# Side-chain replacements in a minibinder against polyketide cyclase

The starting design was a helical minibinder of 80 residues, modelled against a largely hydrophobic patch on its target, a polyketide cyclase.

Target sequence: MTMAFREASLETAASPATVWRVWSDVNHWPEWNPDMNESRLDGPLKLGATGMINTKSGGKHDVVVTQYEEGRSFELESTALPGTKMAIRATIAPNGNGSRITQGFEPRGFLAPLVGPMMSGQILKTFNAVLNGLKRKVEAAP

Starting design: SEEDEELEEALMELSKYTLETAEDMQRFTERVLEIILSFPEIMLDLAREVKEVVQSIKGFFGDDKRRVLERLIERIDELL

In silico complex, binder last:
């Protein structure tokens, strides 16, 4: 059973390569991500990498990288909820000399239809804040 | 199976709810309970799974909505 992705997007003057350098650096997300207390991968960002995040909005969760496209996108999946996995996807698209940055979420699994309505408003507000934090970080970087 | 399809359809109805107010949450949780009760063969298993999800996420909500979710948990506990 598949729910539609729910997404927030923002445009930045920063190039896709600049955005990727910052966003792919998972261990340093707390420096710019207002929702992130702690984040870590157990190795390099690649398909199958494991780690953990500790967010203000959702607490501490183990994660696994379930999608990876160098310089363009990656996806973290958490099993924080019974019967449901939460996929969080980061996507970078060129937009002229800058970028369009998108963070989406997709509940997966049997109870995804229960989780989606309960979480959508809170998650999208958080994503707008996260994308603005990323935008400020990448636009301040040389 | 046909029962699995009926459950999936009922659950997919939930995806259409918006939960702006505590009254919205009340209507949502009443529908969730109706779904649980509509499938007696799996009712206890479904109730346990729904309870675990609600317990895990109720803390994201303000007091009014959280109290509605806590009442749902109480009603589920009466089934278990």
């Amino acid at each position: 059973m598949t729910m539609a992705f729910r997404e927030a997007s923002l445009e930045t003057a920063a190039s896709p390569a600049t955005v990727w350098r910052v966003w792919s650096d998972v261990n340093h997300w707390p420096e710019w991500n207002p929702d992130m207390n702690e984040s870590r991968l157990d190795g390099p960002l690649k398909l199958g990498a494991t780690g953990m995040i500790n967010t203000k909005s959702g607490g501490k969760h183990d994660v696994v990288v379930t999608q990876y496209e160098e310089g363009r996108s990656f996806e973290l999946e958490s099993t924080a909820l019974p019967g449901t996995k939460m996929a969080i996807r980061a996507t970078i698209a060129p937009n002229g000399n800058g970028s369009r940055i998108t963070q989406g979420f997709e509940p997966r699994g049997f109870l995804a239809p229960l989780v989606g309505p309960m979480m959508s408003g809170q998650i999208l507000k958080t994503f707008n804040a996260v994308l603005n934090g990323l935008k400020r970080k990448v636009e301040a970087a040389p | 199976s046909e029962e699995d399809e009926e459950l999936e359809e009922a659950l997919m109805e939930l995806s259409k709810y918006t939960l702006e107010t505590a009254e919205d949450m009340q209507r949502f949780t009443e529908r969730v309970l109706e779904i649980i009760l509509s499938f007696p063969e799996i009712m206890l298993d479904l109730a346990r799974e729904v309870k675990e999800v609600v317990q895990s996420i109720k803390g994201f909500f303000g007091d009014d909505k959280r109290r509605v979710l806590e009442r749902l948990i109480e009603r589920i506990d009466e089934l278990l």

Binder helix 1 laid Leu7, Leu11, Met12 and Leu14 along target Phe110, Pro113 and Leu114. Binder Leu19, Phe28, Phe61 and Leu69 gathered around target Met118, while helix 3 ran from target Phe110 past Pro82 and Leu114 to Met119. All structures and binding outcomes described here were computed, not measured.

## L19F/L46F/E52L

Relative to the running best, initially the starting design, L19F/L46F/E52L did not appreciably alter the predicted association. Each new side chain kept its predecessor's target partners: Pro117 and Met118 for loop residue 19, and Phe110 and Pro82 for helix 3 residues 46 and 52, respectively. Contacts elsewhere were both gained and lost, and the replacements were not kept.

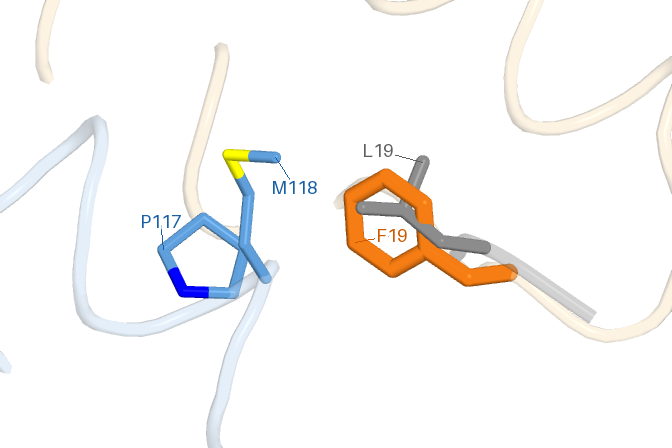
L19F beside target Pro117 and Met118, with the old side chain gray, the new one orange and target residues blue. Throughout, dashed lines are the polar contacts of just the one model drawn; the text counts only contacts that most of the models share.

## L11F/S15T/I57W

Once L11F/S15T/I57W was made, the modelled interaction was undermined. Binder Leu11 had rested on target Phe110 and Pro113, Ile57 had met target Met118 and Met119, and Ser15 had only grazed the surface. The larger rings may have crowded the interface, but the variant could not be placed reliably and was dropped.

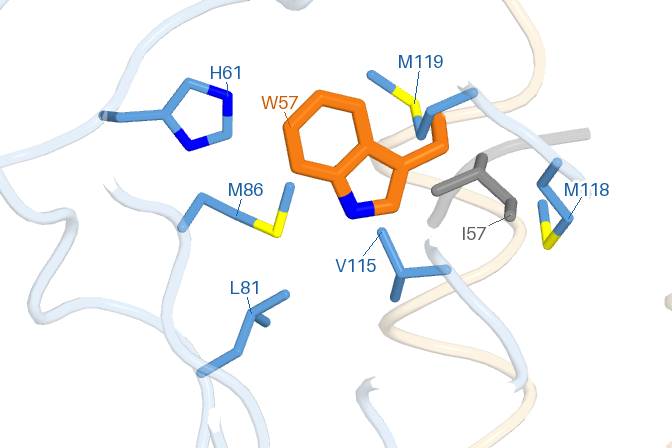
I57W among target residues including Leu81, Val115, Met118 and Met119.

## S15T/F28Y/V53W

S15T/F28Y/V53W likely disfavored complex formation and was set aside. Binder Phe28 in helix 2 and Val53 in helix 3 had both touched target Leu114. Tryptophan may have been too large for a valine's space, although without a dependable model of the complex no single replacement could be blamed.

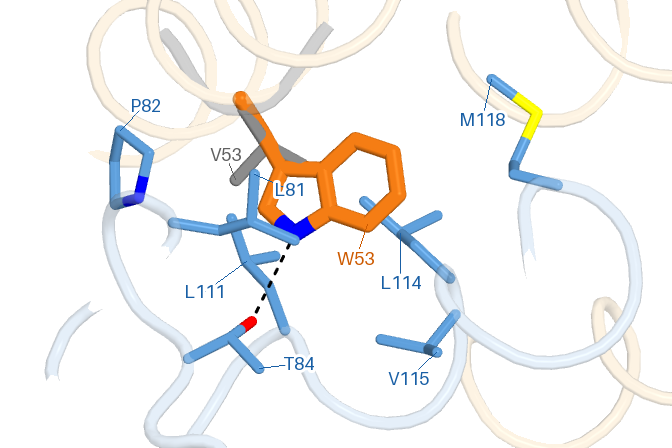
V53W with nearby target residues including Leu81, Leu111 and Leu114.

## E8M/V50R/E52I

Relative to the running best, E8M/V50R/E52I greatly weakened the predicted association and was discarded. Binder Glu8 had lacked a steady partner, whereas Val50 had lain against target Leu114 and Glu52 against target Pro82. Burying an arginine's charge beside leucine would plausibly be costly, but no trustworthy arrangement emerged to test that explanation.

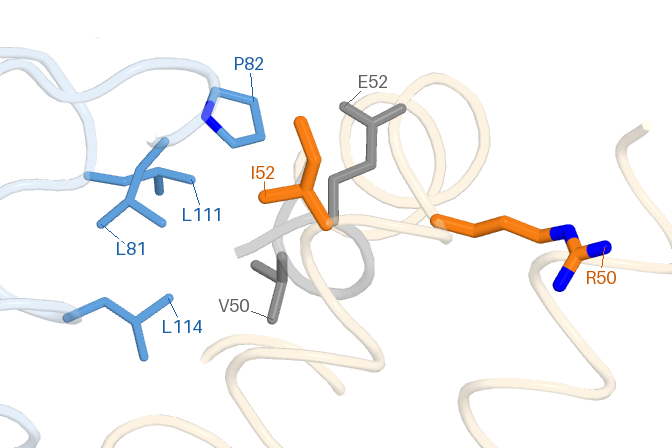
E52I and V50R, superimposed on the earlier design's pose, with target Leu81, Pro82, Leu111 and Leu114.

## E8W/F28T/F60T

Once E8W/F28T/F60T was made, the computed interaction was severely undermined. Binder Phe28 had covered target Leu114, Pro117 and Met118, and Phe60 had reached target Ser57 and Met119. Small, polar threonines probably could not supply the same nonpolar surface. The variant's placement was uncertain, and it was not retained.

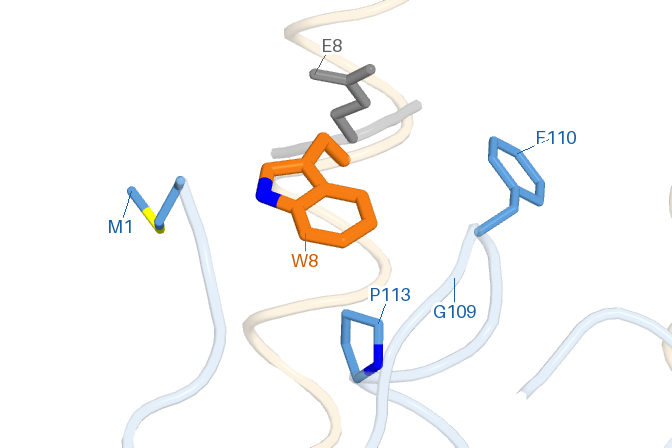
E8W near target Met1, Gly109, Phe110 and Pro113.

## L11F

L11F alone likely disfavored complex formation and was rejected. The binder's leucine had fitted against target Phe110 and Pro113, but phenylalanine yielded no well-defined complex. A rigid ring may have suited this space poorly, which could also have contributed to the result of L11F/S15T/I57W.

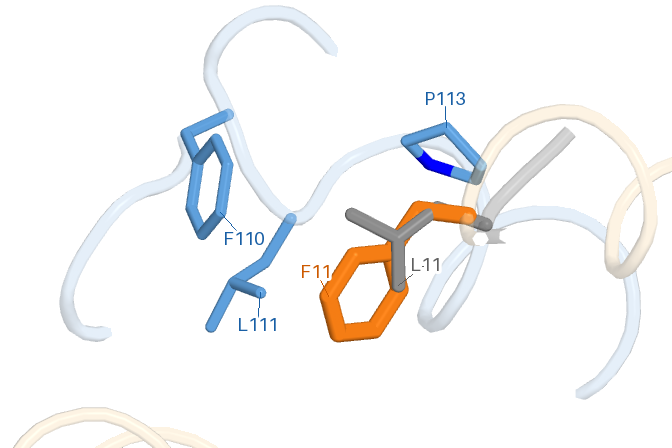
L11F beside target Phe110, Leu111 and Pro113.

## E8W

Relative to the running best, E8W left the predicted association about the same. Unlike glutamate, the helix 1 tryptophan reached target Phe110 and Pro113, yet these contacts brought no evident benefit and it was not kept. By inference, the threonines were the likelier liability in E8W/F28T/F60T.

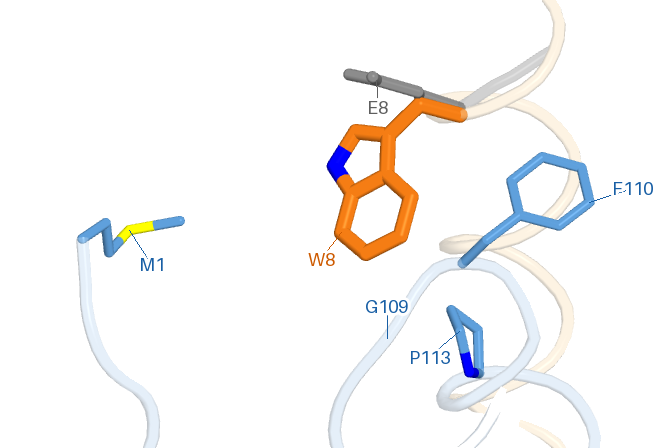
E8W with target Met1, Gly109, Phe110 and Pro113.

## F28Y

Once F28Y was made, the modelled interaction was preserved much as in the running best. The ring stayed on target Leu114 and Met118, lost Pro117 and gained a hydrogen bond to the Leu114 backbone. Tyrosine was not adopted, but its tolerance suggested that the trouble in S15T/F28Y/V53W involved the other replacements.

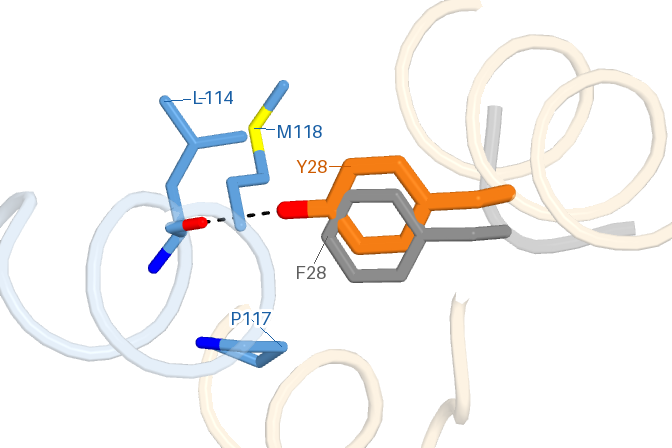
F28Y beside target Leu114, Pro117 and Met118.

## L11Q/L46E/E49D

L11Q/L46E/E49D likely disfavored complex formation. Binder Leu11 and Leu46 had both leaned on target Phe110, while Glu49 had only skimmed the target near Pro82. Glutamine and glutamate presumably covered the aromatic ring less well, although the binder's position was unresolved. The starting design remained the running best.

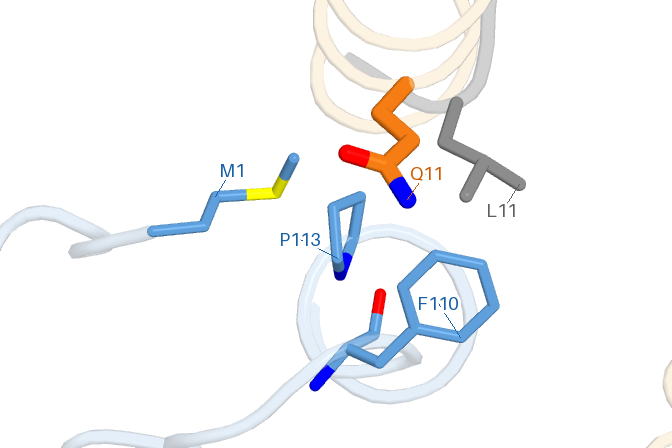
L11Q, overlaid on the earlier design's pose, with target Met1, Phe110 and Pro113.

## S15F

Relative to the running best, S15F greatly strengthened the predicted association. The helix 1 serine had scarcely reached target Arg6, Pro113 and Pro117, whereas phenylalanine settled against Ala4, Ala112, Pro113 and Pro117. Aromatic rings pair well with proline, and filling this gap apparently outweighed contacts lost by binder Met12 and Leu14. The variant became the running best.

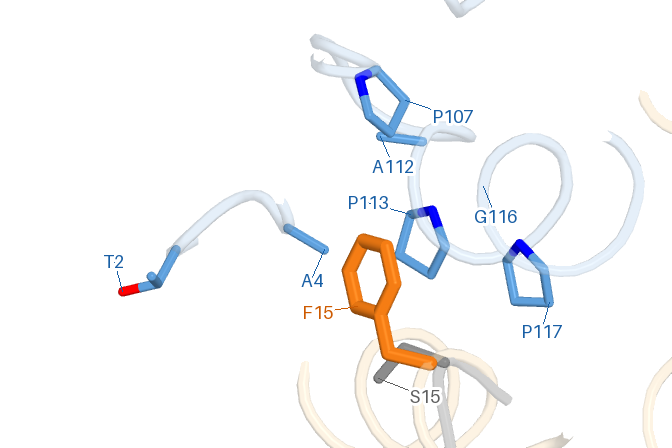
S15F among target residues including Ala4, Ala112, Pro113 and Pro117.

## L46R

Once L46R was added, the computed interaction was strengthened, and the replacement was carried forward. Like leucine, the helix 3 arginine lay against target Phe110, perhaps offering its aliphatic stem while its charge stayed solvated. Binder Met43, Val50 and Val53 gained contacts with target Phe110, Leu111 and Leu81, respectively, suggesting a better-seated helix.

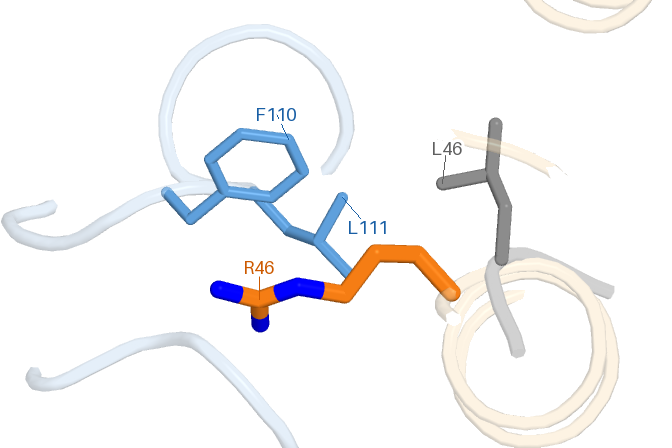
L46R beside target Phe110 and Leu111.

## S56V

S56V likely left complex formation essentially unaffected. Valine in helix 3 made fuller contact with target Leu81 than serine had, but binder Phe60 lost target Met119. These changes may have offset each other, and the running best stood.

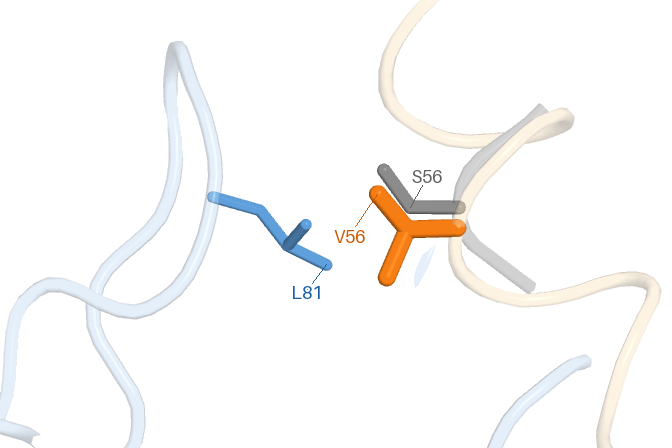
S56V beside target Leu81.

## V54M

Relative to the running best, V54M sharply weakened the predicted association and was discarded. Binder Val54 had only brushed target Met118, whereas methionine engaged both Leu114 and Met118. However, binder Ile57 lost target Leu81 and Met119, and Phe60 also lost Met119. The longer side chain may have propped that end of helix 3 away from the target.

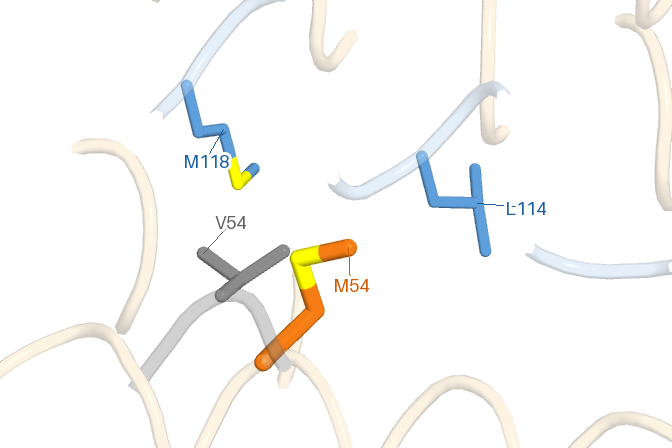
V54M with target Leu114 and Met118.

## F15K/M25F/S56V

Once F15K/M25F/S56V was made, the modelled interaction was strengthened. In the running best, binder Phe15 had touched target Phe5, Pro107, Ala112 and Pro113. Lysine kept Phe5 and Pro113, probably through its long hydrocarbon stem, and added a backbone hydrogen bond to target Arg6. In binder helix 2, Phe25 reached target Met118 where methionine had made no steady contact, while binder Val56 again met target Leu81.

Binder Phe61 and Leu69 gave up Met118, but Leu14 and Val32 gained target Leu114. All three replacements were carried forward, and none could be credited individually.

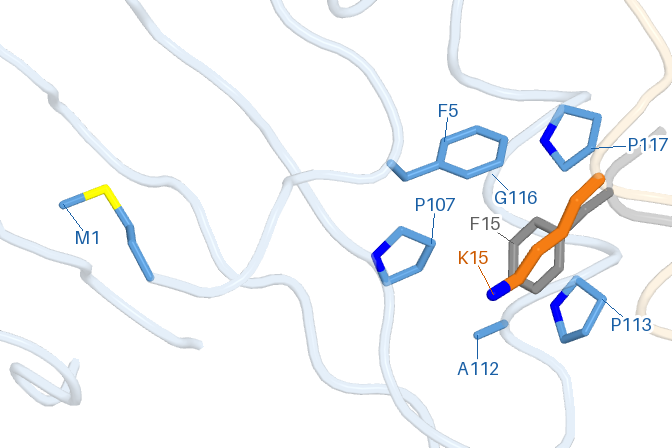
F15K among target residues including Phe5, Pro107, Ala112 and Pro113.

## I57M

I57M likely disfavored complex formation and was not kept. Methionine touched the same target residues as isoleucine, namely Leu81, Val115, Met118 and Met119, so its own contacts did not explain the result. Binder Leu14 and Val50 lost target Leu114, and Phe25 lost Met118, hinting that the stiffer, branched isoleucine had supported the surrounding fit.

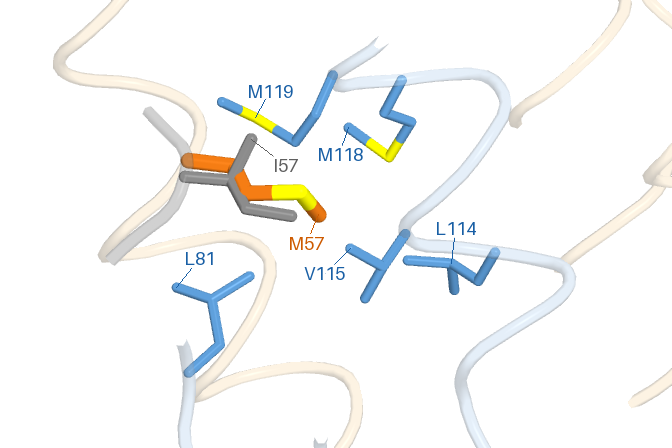
I57M amid target Leu81, Leu114, Val115, Met118 and Met119.

## V32L/V53Y/F61W

Relative to the running best, V32L/V53Y/F61W greatly weakened the predicted association and was dropped. Binder residues 32 and 61 kept target Leu114 and Gln122, respectively, while Tyr53 extended beyond target Leu81 and Leu111 to Leu114 and Met118. Binder Leu14, Phe25 and Val50 each lost a partner. The enlarged side chains may together have overfilled the interface.

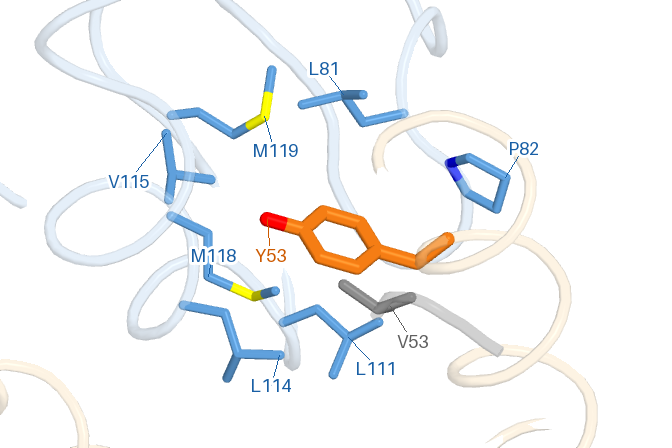
V53Y among target residues including Leu81, Leu111, Leu114 and Met118.

## R46K

Once R46K was made, the computed interaction was roughly preserved. Lysine rested on target Phe110 as arginine had, although binder Val53 lost target Leu111. Either long, positively charged side chain appeared to suit the site, and arginine was retained.

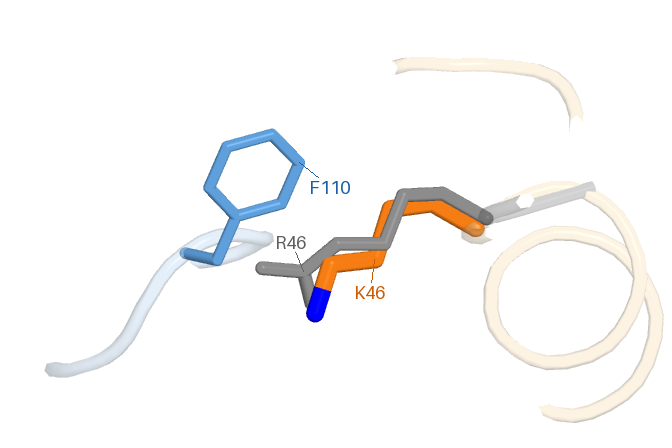
R46K beside target Phe110.

## The overall best design and the target's preferences

The best design came from the F15K/M25F/S56V variant and differed from the start by S15K/M25F/L46R/S56V. Its predicted binding was far better, and its interface was modelled with confidence.

Final design: SEEDEELEEALMELKKYTLETAEDFQRFTERVLEIILSFPEIMLDRAREVKEVVQVIKGFFGDDKRRVLERLIERIDELL

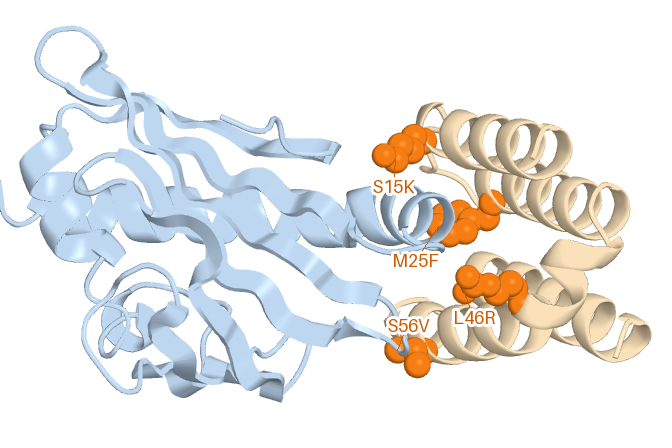
The final complex, with the target pale blue, the binder pale orange and side chains that differ from the start as orange spheres.

The predictions favored a close nonpolar fit along the target helix bearing Pro113, Leu114, Pro117, Met118 and Met119, extending to Phe110 and Leu81. Binder Leu11, Val50, Val53 and Ile57 supplied branched aliphatic surfaces, supported by aromatic rings at 25, 28 and 60. Position 15 favored a side chain long enough to rest on target Pro113, either phenylalanine or, alongside M25F/S56V, lysine. Position 46 favored arginine or lysine against target Phe110.

The predictions argued against phenylalanine at binder position 11 and methionine at 54 or 57. Less directly, because they occurred only in combinations, large rings at 53, arginine at 50, threonines at 28 and 60, and glutamine at 11 with glutamate at 46 were also disfavored. Added contacts alone were a poor guide: the models favored filling open space while keeping helix 3 seated against the target.